# Mutational analysis of a nanobody against a Myb-like domain

A helical tryptophan near the target's N terminus marked the binding site, offering a broad aromatic surface among polar neighbours. The site continued across helices rich in acidic and aliphatic residues to an adjoining loop. The target was a Myb-like domain-containing protein from Asteroideae, and the binder was a 123-residue nanobody.

Target sequence: MASSSNWTWEQNKAFENSLVAYNNDPDRFQKIAKLLGKTVEDVKLHYQNLVDDVKAIEEGKVPLPNYKGGDAQECNKKK

Starting nanobody: EVQLVESGGGVVQPGGSLRLSCAASGFTLGALIAYWYRQAAGIERELIAAITFLGKTFYVDSVKGRFTISRDNSENTMYLQMNSLRAEDTGLYYCARQEYGSRLRDRNALYIWGQGTLVTVSS

The predicted pose of the binder on its target:
Amino acid sequence: MASSSNWTWEQNKAFENSLVAYNNDPDRFQKIAKLLGKTVEDVKLHYQNLVDDVKAIEEGKVPLPNYKGGDAQECNKKK
Amino acid sequence: EVQLVESGGGVVQPGGSLRLSCAASGFTLGALIAYWYRQAAGIERELIAAITFLGKTFYVDSVKGRFTISRDNSENTMYLQMNSLRAEDTGLYYCARQEYGSRLRDRNALYIWGQGTLVTVSS
């Protein structure tokens, strides 16, 4: 099942930066959609997923990122 | 190349205050969720505070009312103001952010971590 929700690393980088850059812009979703070549609907859904995740953490429904093993900083071997 | 660098740790008396900084380079801190963790000797890292891109803040009960997380997007820097410090607050303090495109529900999400800054609360 193919989905229009596939977001590349570059698209997510641009999305995240644009959320900050357009924080108070009433046309922010239109601008982000144009920047990424996505529909406004796709951008709004991506944003809503983020908001839903934040709410789930706030309500305790999603585990806090408590990385077991405490080895997150070593997950990349020496470059 | 992405980096997080914590600073502002030090030695402080019980009841004292410290302000920690977390400076990001190579990516923006202001998106998604940014976190402060701490690690006392012999204990796994624990989440203590978080701030979302909307500015909503979260605290664990042990620091609620004493610690304040904040962010300055123009400096790409996050802060942790720690007041009324106690001996049990001693530890290494880390900031962290999820890698680009990570979902909070994605158990395989990668995180970007700093090196840590040491806070010692001693009488």
């Amino acid at each position: 099942m193919a989905s229009s929700s596939n977001w590349t690393w570059e698209q997510n980088k641009a999305f995240e930066n644009s959320l900050v850059a357009y924080n108070n812009d009433p046309d922010r979703f239109q601008k982000i959609a144009k920047l990424l070549g996505k529909t406004v609907e796709d951008v709004k859904l991506h944003y809503q997923n983020l908001v839903d995740d934040v709410k789930a953490i706030e309500e305790g429904k999603v585990p806090l990122p408590n990385y077991k093993g405490g080895d997150a900083q070593e997950c990349n071997k020496k470059k | 190349e992405v980096q997080l660098v914590e600073s502002g740790g030090g030695v402080v008396q019980p009841g004292g205050s410290l302000r920690l900084s977390c400076a990001a380079s190579g990516f923006t801190l202001g998106a998604l969720i940014a976190y402060w963790y701490r690690q006392a000797a012999g204990i796994e890292r624990e989440l203590i505070a978080a701030i979302t891109f909307l500015g909503k803040t979260f605290y664990v009960d042990s620091v609620k009312g004493r610690f304040t997380i904040s962010r300055d997007n123009s400096e790409n820097t996050m802060y942790l103001q720690m007041n009324s410090l106690r001996a049990e607050d001693t530890g290494l303090y880390y900031c962290a952010r999820q890698e680009y495109g990570s979902r909070l529900r994605d158990r395989n999400a990668l995180y970007i971590w700093g090196q840590g800054t040491l806070v010692t609360v001693s009488s």

All structures and binding effects were computed and would need experimental confirmation. Each round was compared with the working design, the best obtained so far. Numbering is sequential along each chain, and residues belong to the nanobody unless assigned to the target.

## 1. Phe58 to Val and Tyr100 to Glu

The likely effect of Phe58 to Val with Tyr100 to Glu was weaker predicted binding. In CDR2, Phe58 had rested on target Glu58, while Tyr100 in CDR3 had covered target Trp9, Asn12, Lys13 and Glu16. The variant could not be placed reliably, so contacts could not explain the loss, and both mutations were discarded.

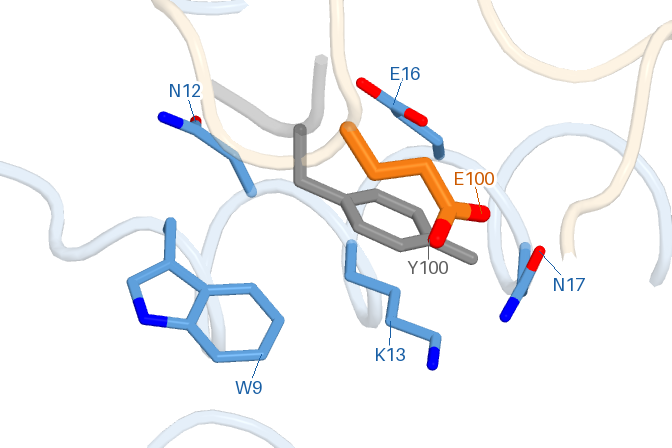
Tyr100 (gray) to Glu (orange), beside target Trp9, Asn12, Lys13 and Glu16 (blue). Throughout, dashed lines are the polar contacts of just the one model drawn; only those that persist from model to model count as bonds in the text.

## 2. Arg103 to His

Arg103 to His, in CDR3, was best regarded as neutral for predicted binding. Arginine had touched target Asn49 and formed a salt bridge with target Asp53, which histidine only grazed. A new salt bridge between Glu44 and target Lys68 may have compensated. Arginine was retained.

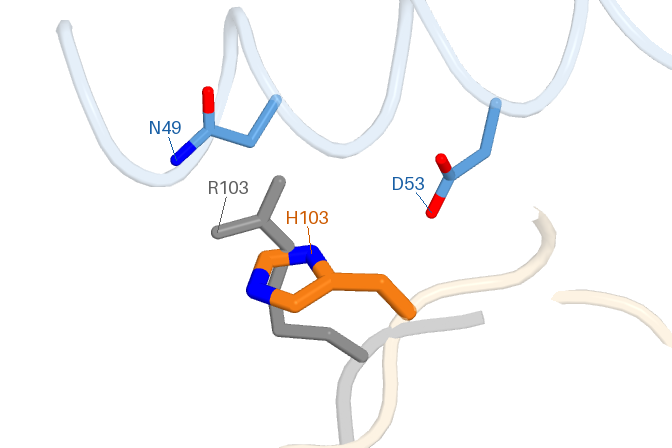
Arg103 to His, with target Asn49 and Asp53.

## 3. Glu99 to Leu

Under Glu99 to Leu, the modelled affinity hardly moved. This CDR3 glutamate had hydrogen-bonded to target Trp9, whereas leucine found no lasting partner. The bond therefore appeared dispensable, and the working design stood.

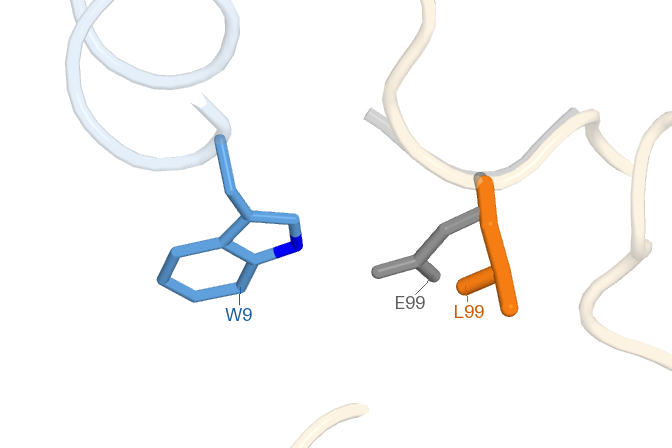
Glu99 to Leu, beside target Trp9.

## 4. Tyr100 to Trp

The computed verdict on Tyr100 to Trp was essentially unchanged binding. Tryptophan covered the same surface as tyrosine and added a hydrogen bond to target Glu16, while Thr28 and Thr52 also gained hydrogen bonds. Such bonds replace bonds to water, which may explain the lack of benefit. The mutation was not adopted.

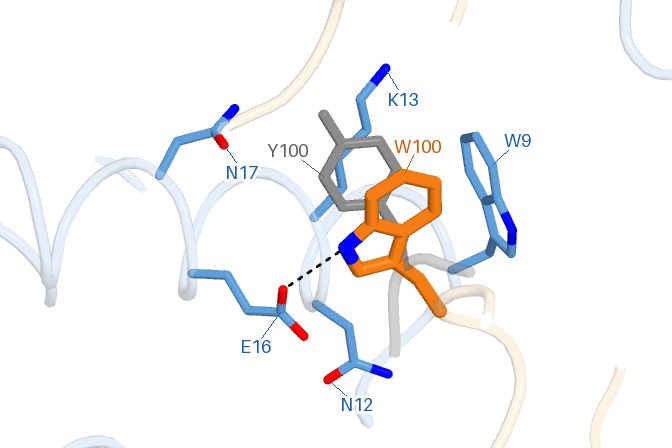
Tyr100 to Trp, with target Trp9, Asn12, Lys13 and Glu16.

## 5. Leu104 to Lys

This round concerned Leu104 to Lys, which was predicted to hurt binding. The CDR3 leucine had lain against target Asp53 and Ile57, with a backbone hydrogen bond to the former. No dependable pose emerged, so a penalty for placing charge against the isoleucine remained conjecture. Leucine was kept.

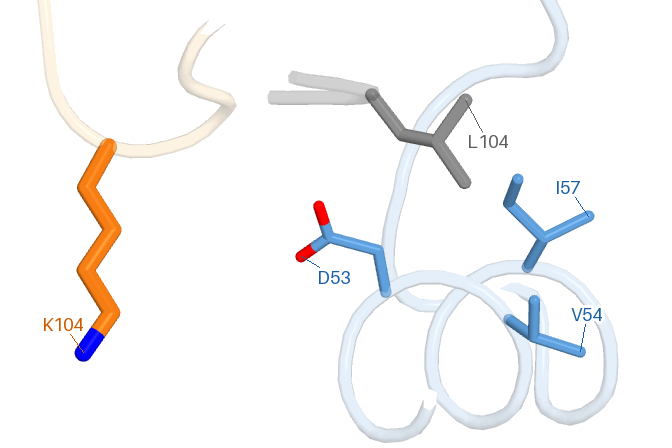
Leu104 to Lys, overlaid on the earlier pose, with target Asp53, Val54 and Ile57.

## 6. Glu99 to Asp

The expected effect of Glu99 to Asp was neither stronger nor weaker binding. The shorter acid preserved the hydrogen bond to target Trp9. New bonds to target Lys13 and Asn17 may have balanced contacts lost by Ile33 and Leu104, and the mutation was set aside.

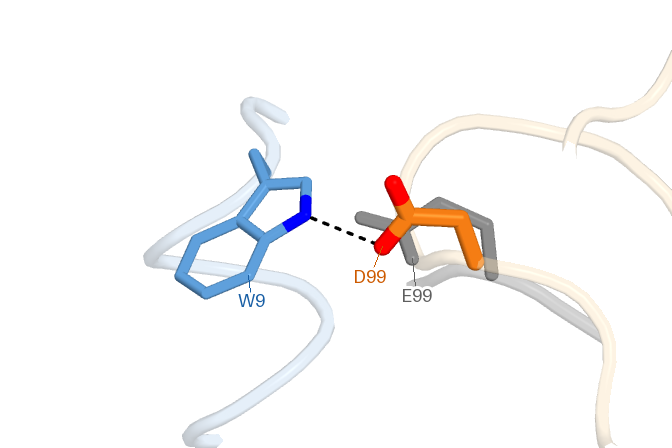
Glu99 to Asp, beside target Trp9.

## 7. Gly101 to Asn

Gly101 to Asn amounted to a neutral mutation for modelled binding. This CDR3 position exchanged a backbone hydrogen bond to target Glu16 for contact with target Trp9, while Gly26 gained a backbone bond to target Lys13. A modest side chain seemed tolerable, but glycine remained.

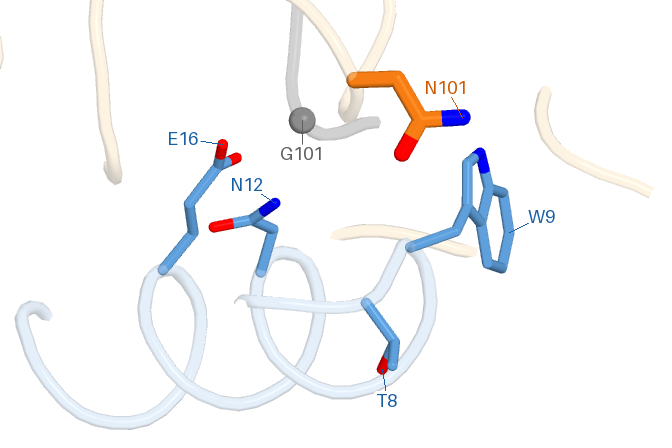
Gly101 to Asn, with target Trp9, Asn12 and Glu16.

## 8. Tyr100 to Pro

Under Tyr100 to Pro, the predicted affinity rose sharply. Proline still met target Trp9, Asn12 and Lys13 but no longer reached target Glu16. The pose shifted: Phe27 met target Lys13, Thr28 and Thr52 hydrogen-bonded to target Asn17 and Glu58 respectively, and Ile33 left target Val54.

Those hydrogen bonds had also appeared in round 4, so they were unlikely to explain the gain alone. More plausibly, proline's compact ring restrained CDR3 and let it seat more favourably. This variant became the working design.

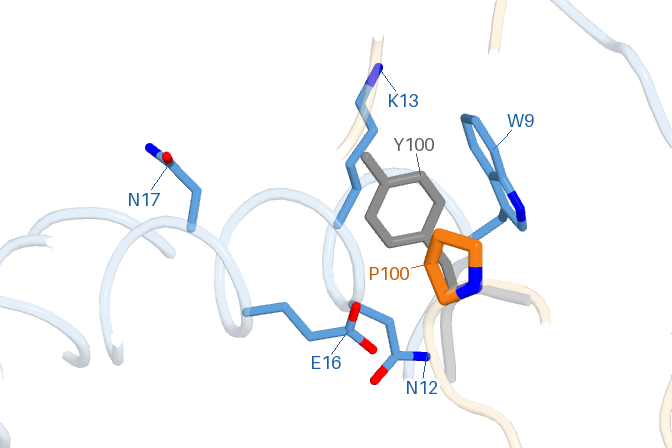
Tyr100 to Pro, with target Trp9, Asn12, Lys13 and Glu16.

## 9. Arg107 to Ile

The verdict on Arg107 to Ile was no appreciable change in predicted binding. The CDR3 arginine had merely brushed target Pro63, and isoleucine made no consistent contact, suggesting a peripheral position. The mutation was not carried forward.

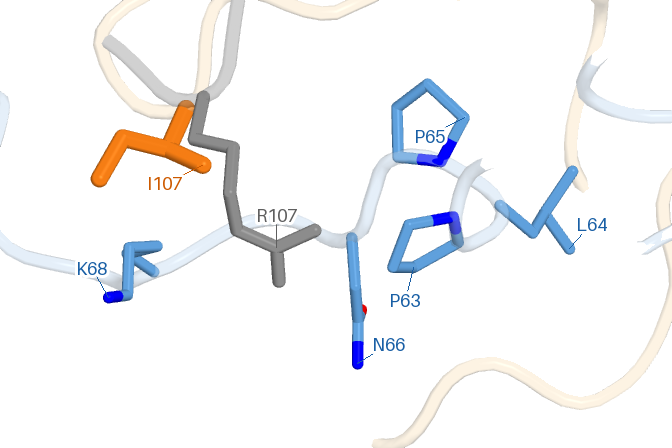
Arg107 to Ile, near target Pro63, Leu64 and Pro65.

## 10. Ala31 to Asn

Ala31 to Asn, in CDR1, came next and was predicted to harm binding severely. Asparagine kept alanine's contact with target Glu16 and added a hydrogen bond to its backbone. However, Leu32, Ile33 and Thr52 lost their packing against target Leu50, Ile57 and Glu58 respectively. The larger residue may have levered these surfaces apart, and alanine was retained.

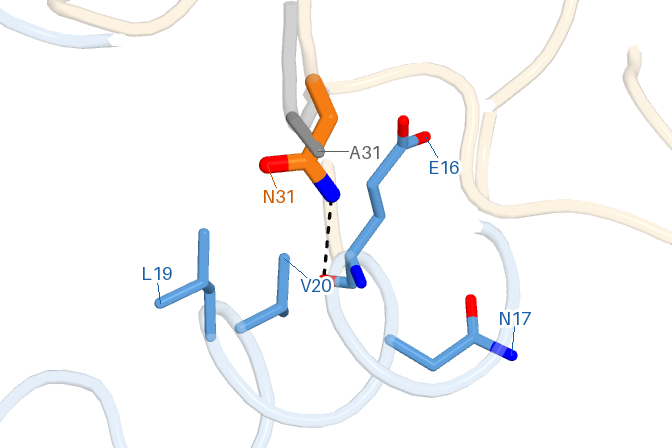
Ala31 to Asn, with target Glu16, Asn17, Leu19 and Val20.

## 11. Leu54 to Phe and Glu99 to Pro

The expected effect of Leu54 to Phe with Glu99 to Pro was stronger binding. In CDR2, phenylalanine kept leucine's contacts with target Val54, Lys55 and Glu58 and also reached target Val51. Pro99 replaced the hydrogen bond to target Trp9 with packing against that residue and target Cys75. Fuller nonpolar contact was a plausible cause, although neither mutation could be credited separately. Both entered the working design.

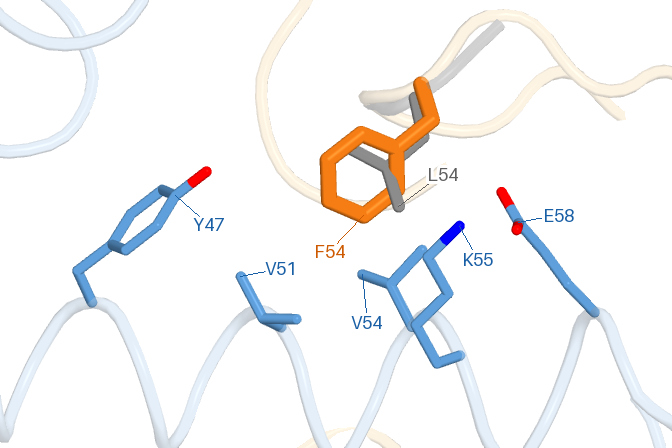
Leu54 to Phe, with target Val51, Val54, Lys55 and Glu58.

## 12. Phe54 to Lys and Ile112 to Asn

Phe54 to Lys with Ile112 to Asn represented a major downgrade in modelled binding. Phe54 had covered the patch around target Val51 and Val54, and Ile112 in CDR3 had touched target Asn76. Losing hydrophobic side chains may have been costly, but no trustworthy pose was available to show this. Both mutations were rejected.

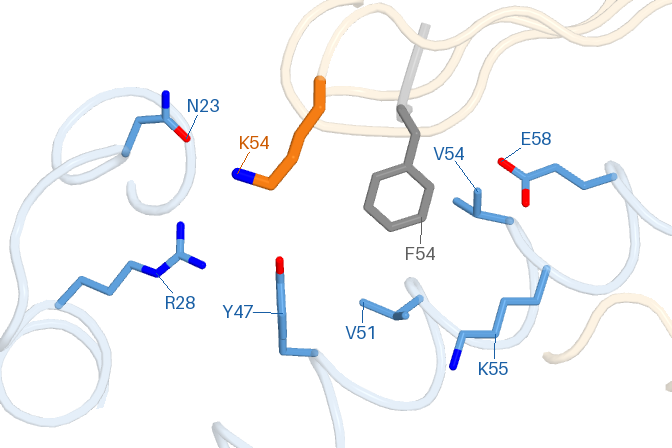
Phe54 to Lys, with target Tyr47, Val51, Val54, Lys55 and Glu58.

## 13. Pro100 to Phe and Tyr111 to His

Under Pro100 to Phe and Tyr111 to His, the computed affinity fell steeply. His111 in CDR3 preserved contact with target Pro65 and Tyr67. Phe100 added target Glu16 to proline's contacts, but Gly101 lost its backbone bond to that residue, as did Gly26 to target Lys13. This round alone could not apportion the loss, and neither mutation was kept.

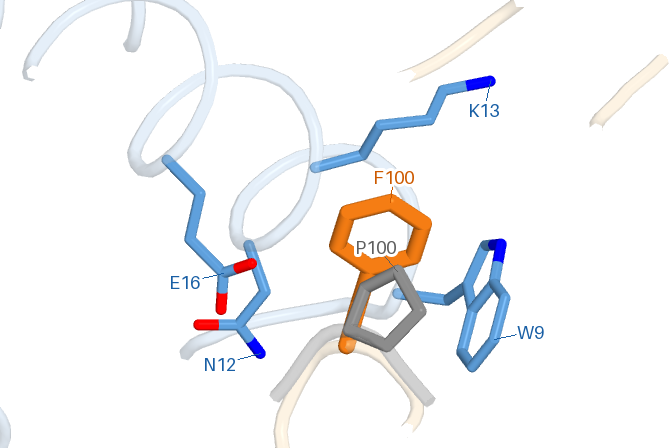
Pro100 to Phe, with target Trp9, Asn12, Lys13 and Glu16.

## 14. Thr28 to Tyr and Gly101 to Tyr

The predicted verdict on Thr28 to Tyr with Gly101 to Tyr was greatly reduced binding. In CDR1, Tyr28 lost threonine's packing against target Glu16 and Asn17. Tyr101 reached target His46, Asn49 and Leu50 and added hydrogen bonds, yet Gly26, Glu44 and Phe53 each lost a contact. Bulk at either position may have disturbed the wider fit, and the pair was discarded.

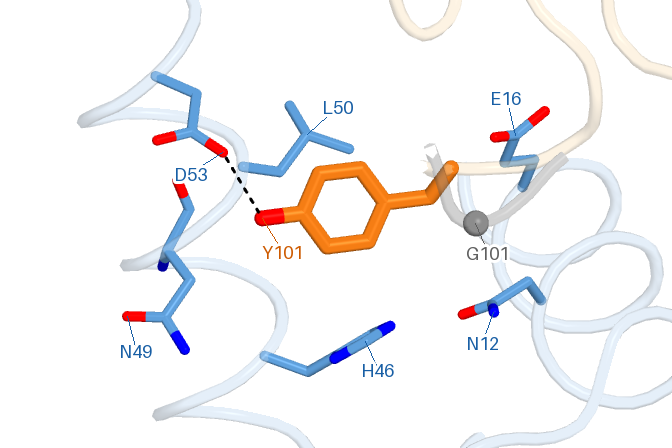
Gly101 to Tyr, with target Glu16, His46, Asn49, Leu50 and Asp53.

## 15. Pro100 to Phe

Considered on its own, Pro100 to Phe was predicted to impair binding greatly. Phenylalanine again reached target Glu16, while Thr28, Pro99 and Arg103 lost packing against target Glu16, Trp9 and Asn49 respectively. This mutation could thus have accounted for the loss in round 13, leaving the effect of His111 unresolved. The result supported a conformational role for proline, which was retained.

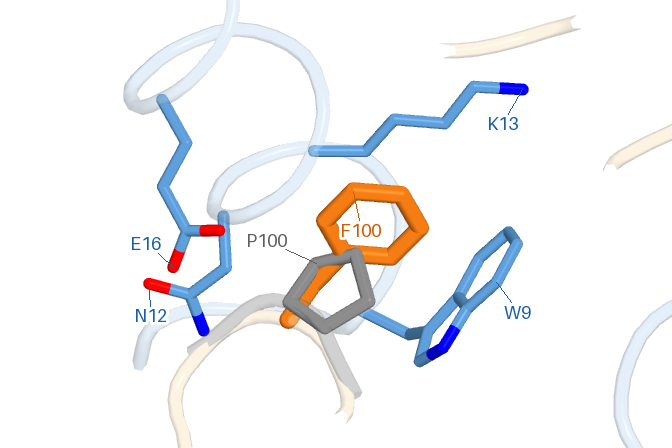
Pro100 to Phe, beside target Trp9, Asn12, Lys13 and Glu16.

## 16. Pro99 to Ile and Gly101 to Arg

The expected effect of Pro99 to Ile with Gly101 to Arg was much weaker binding. Pro99 had rested against target Trp9 and Cys75, and the Gly101 backbone had bonded to target Glu16. The variant's placement was too uncertain to reveal a cause, and neither mutation was adopted.

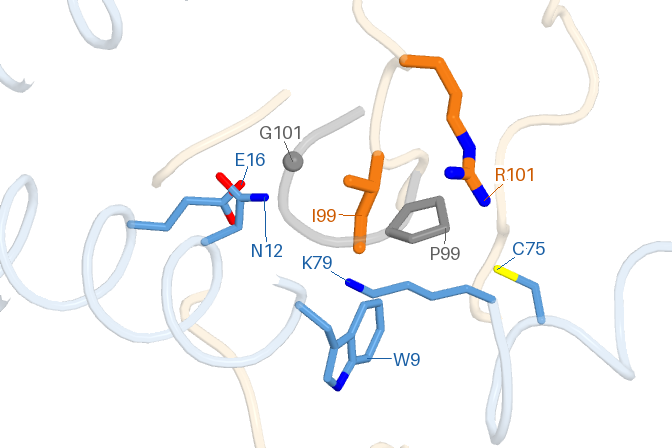
Pro99 to Ile and Gly101 to Arg, overlaid on the earlier pose, with target Trp9, Glu16 and Cys75.

## The resulting design and the target's preferences

The best design arose in round 11 and carried Leu54 to Phe, Glu99 to Pro and Tyr100 to Pro. It was predicted to bind far better than the starting nanobody, with a confidently modelled interface.

Final nanobody: EVQLVESGGGVVQPGGSLRLSCAASGFTLGALIAYWYRQAAGIERELIAAITFFGKTFYVDSVKGRFTISRDNSENTMYLQMNSLRAEDTGLYYCARQPPGSRLRDRNALYIWGQGTLVTVSS

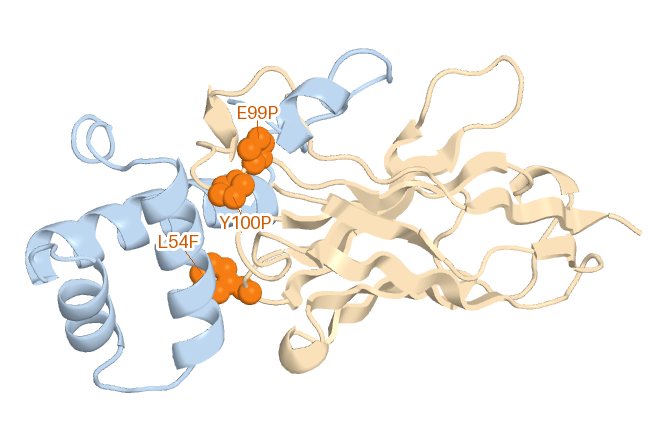
The final complex, with the target pale blue, the nanobody pale orange and the mutated side chains as orange spheres.

The predictions most clearly favoured a compact, rigid proline at position 100, against target Trp9, Asn12 and Lys13. They also favoured, as a pair, Pro99 beside target Trp9 and aromatic Phe54 over target Val51 and Val54. Small Ala31 suited the space beside target Glu16, and nonpolar Leu104 suited target Ile57. Arg97 and Arg103 supplied salt bridges to target Glu16 and Asp53, although histidine was tolerated at 103, while aromatic Tyr37, Tyr111 and Trp113 lined the loop around target Tyr67.

The predictions disfavoured aromatic replacements for Pro100, asparagine at 31 and lysine at 104. Lysine at 54 and bulky residues at 28 or 101 were also suspect, though examined only in paired mutations. Overall, the modelled site appeared to reward loop shape and preserved nonpolar packing more than additional hydrogen bonds.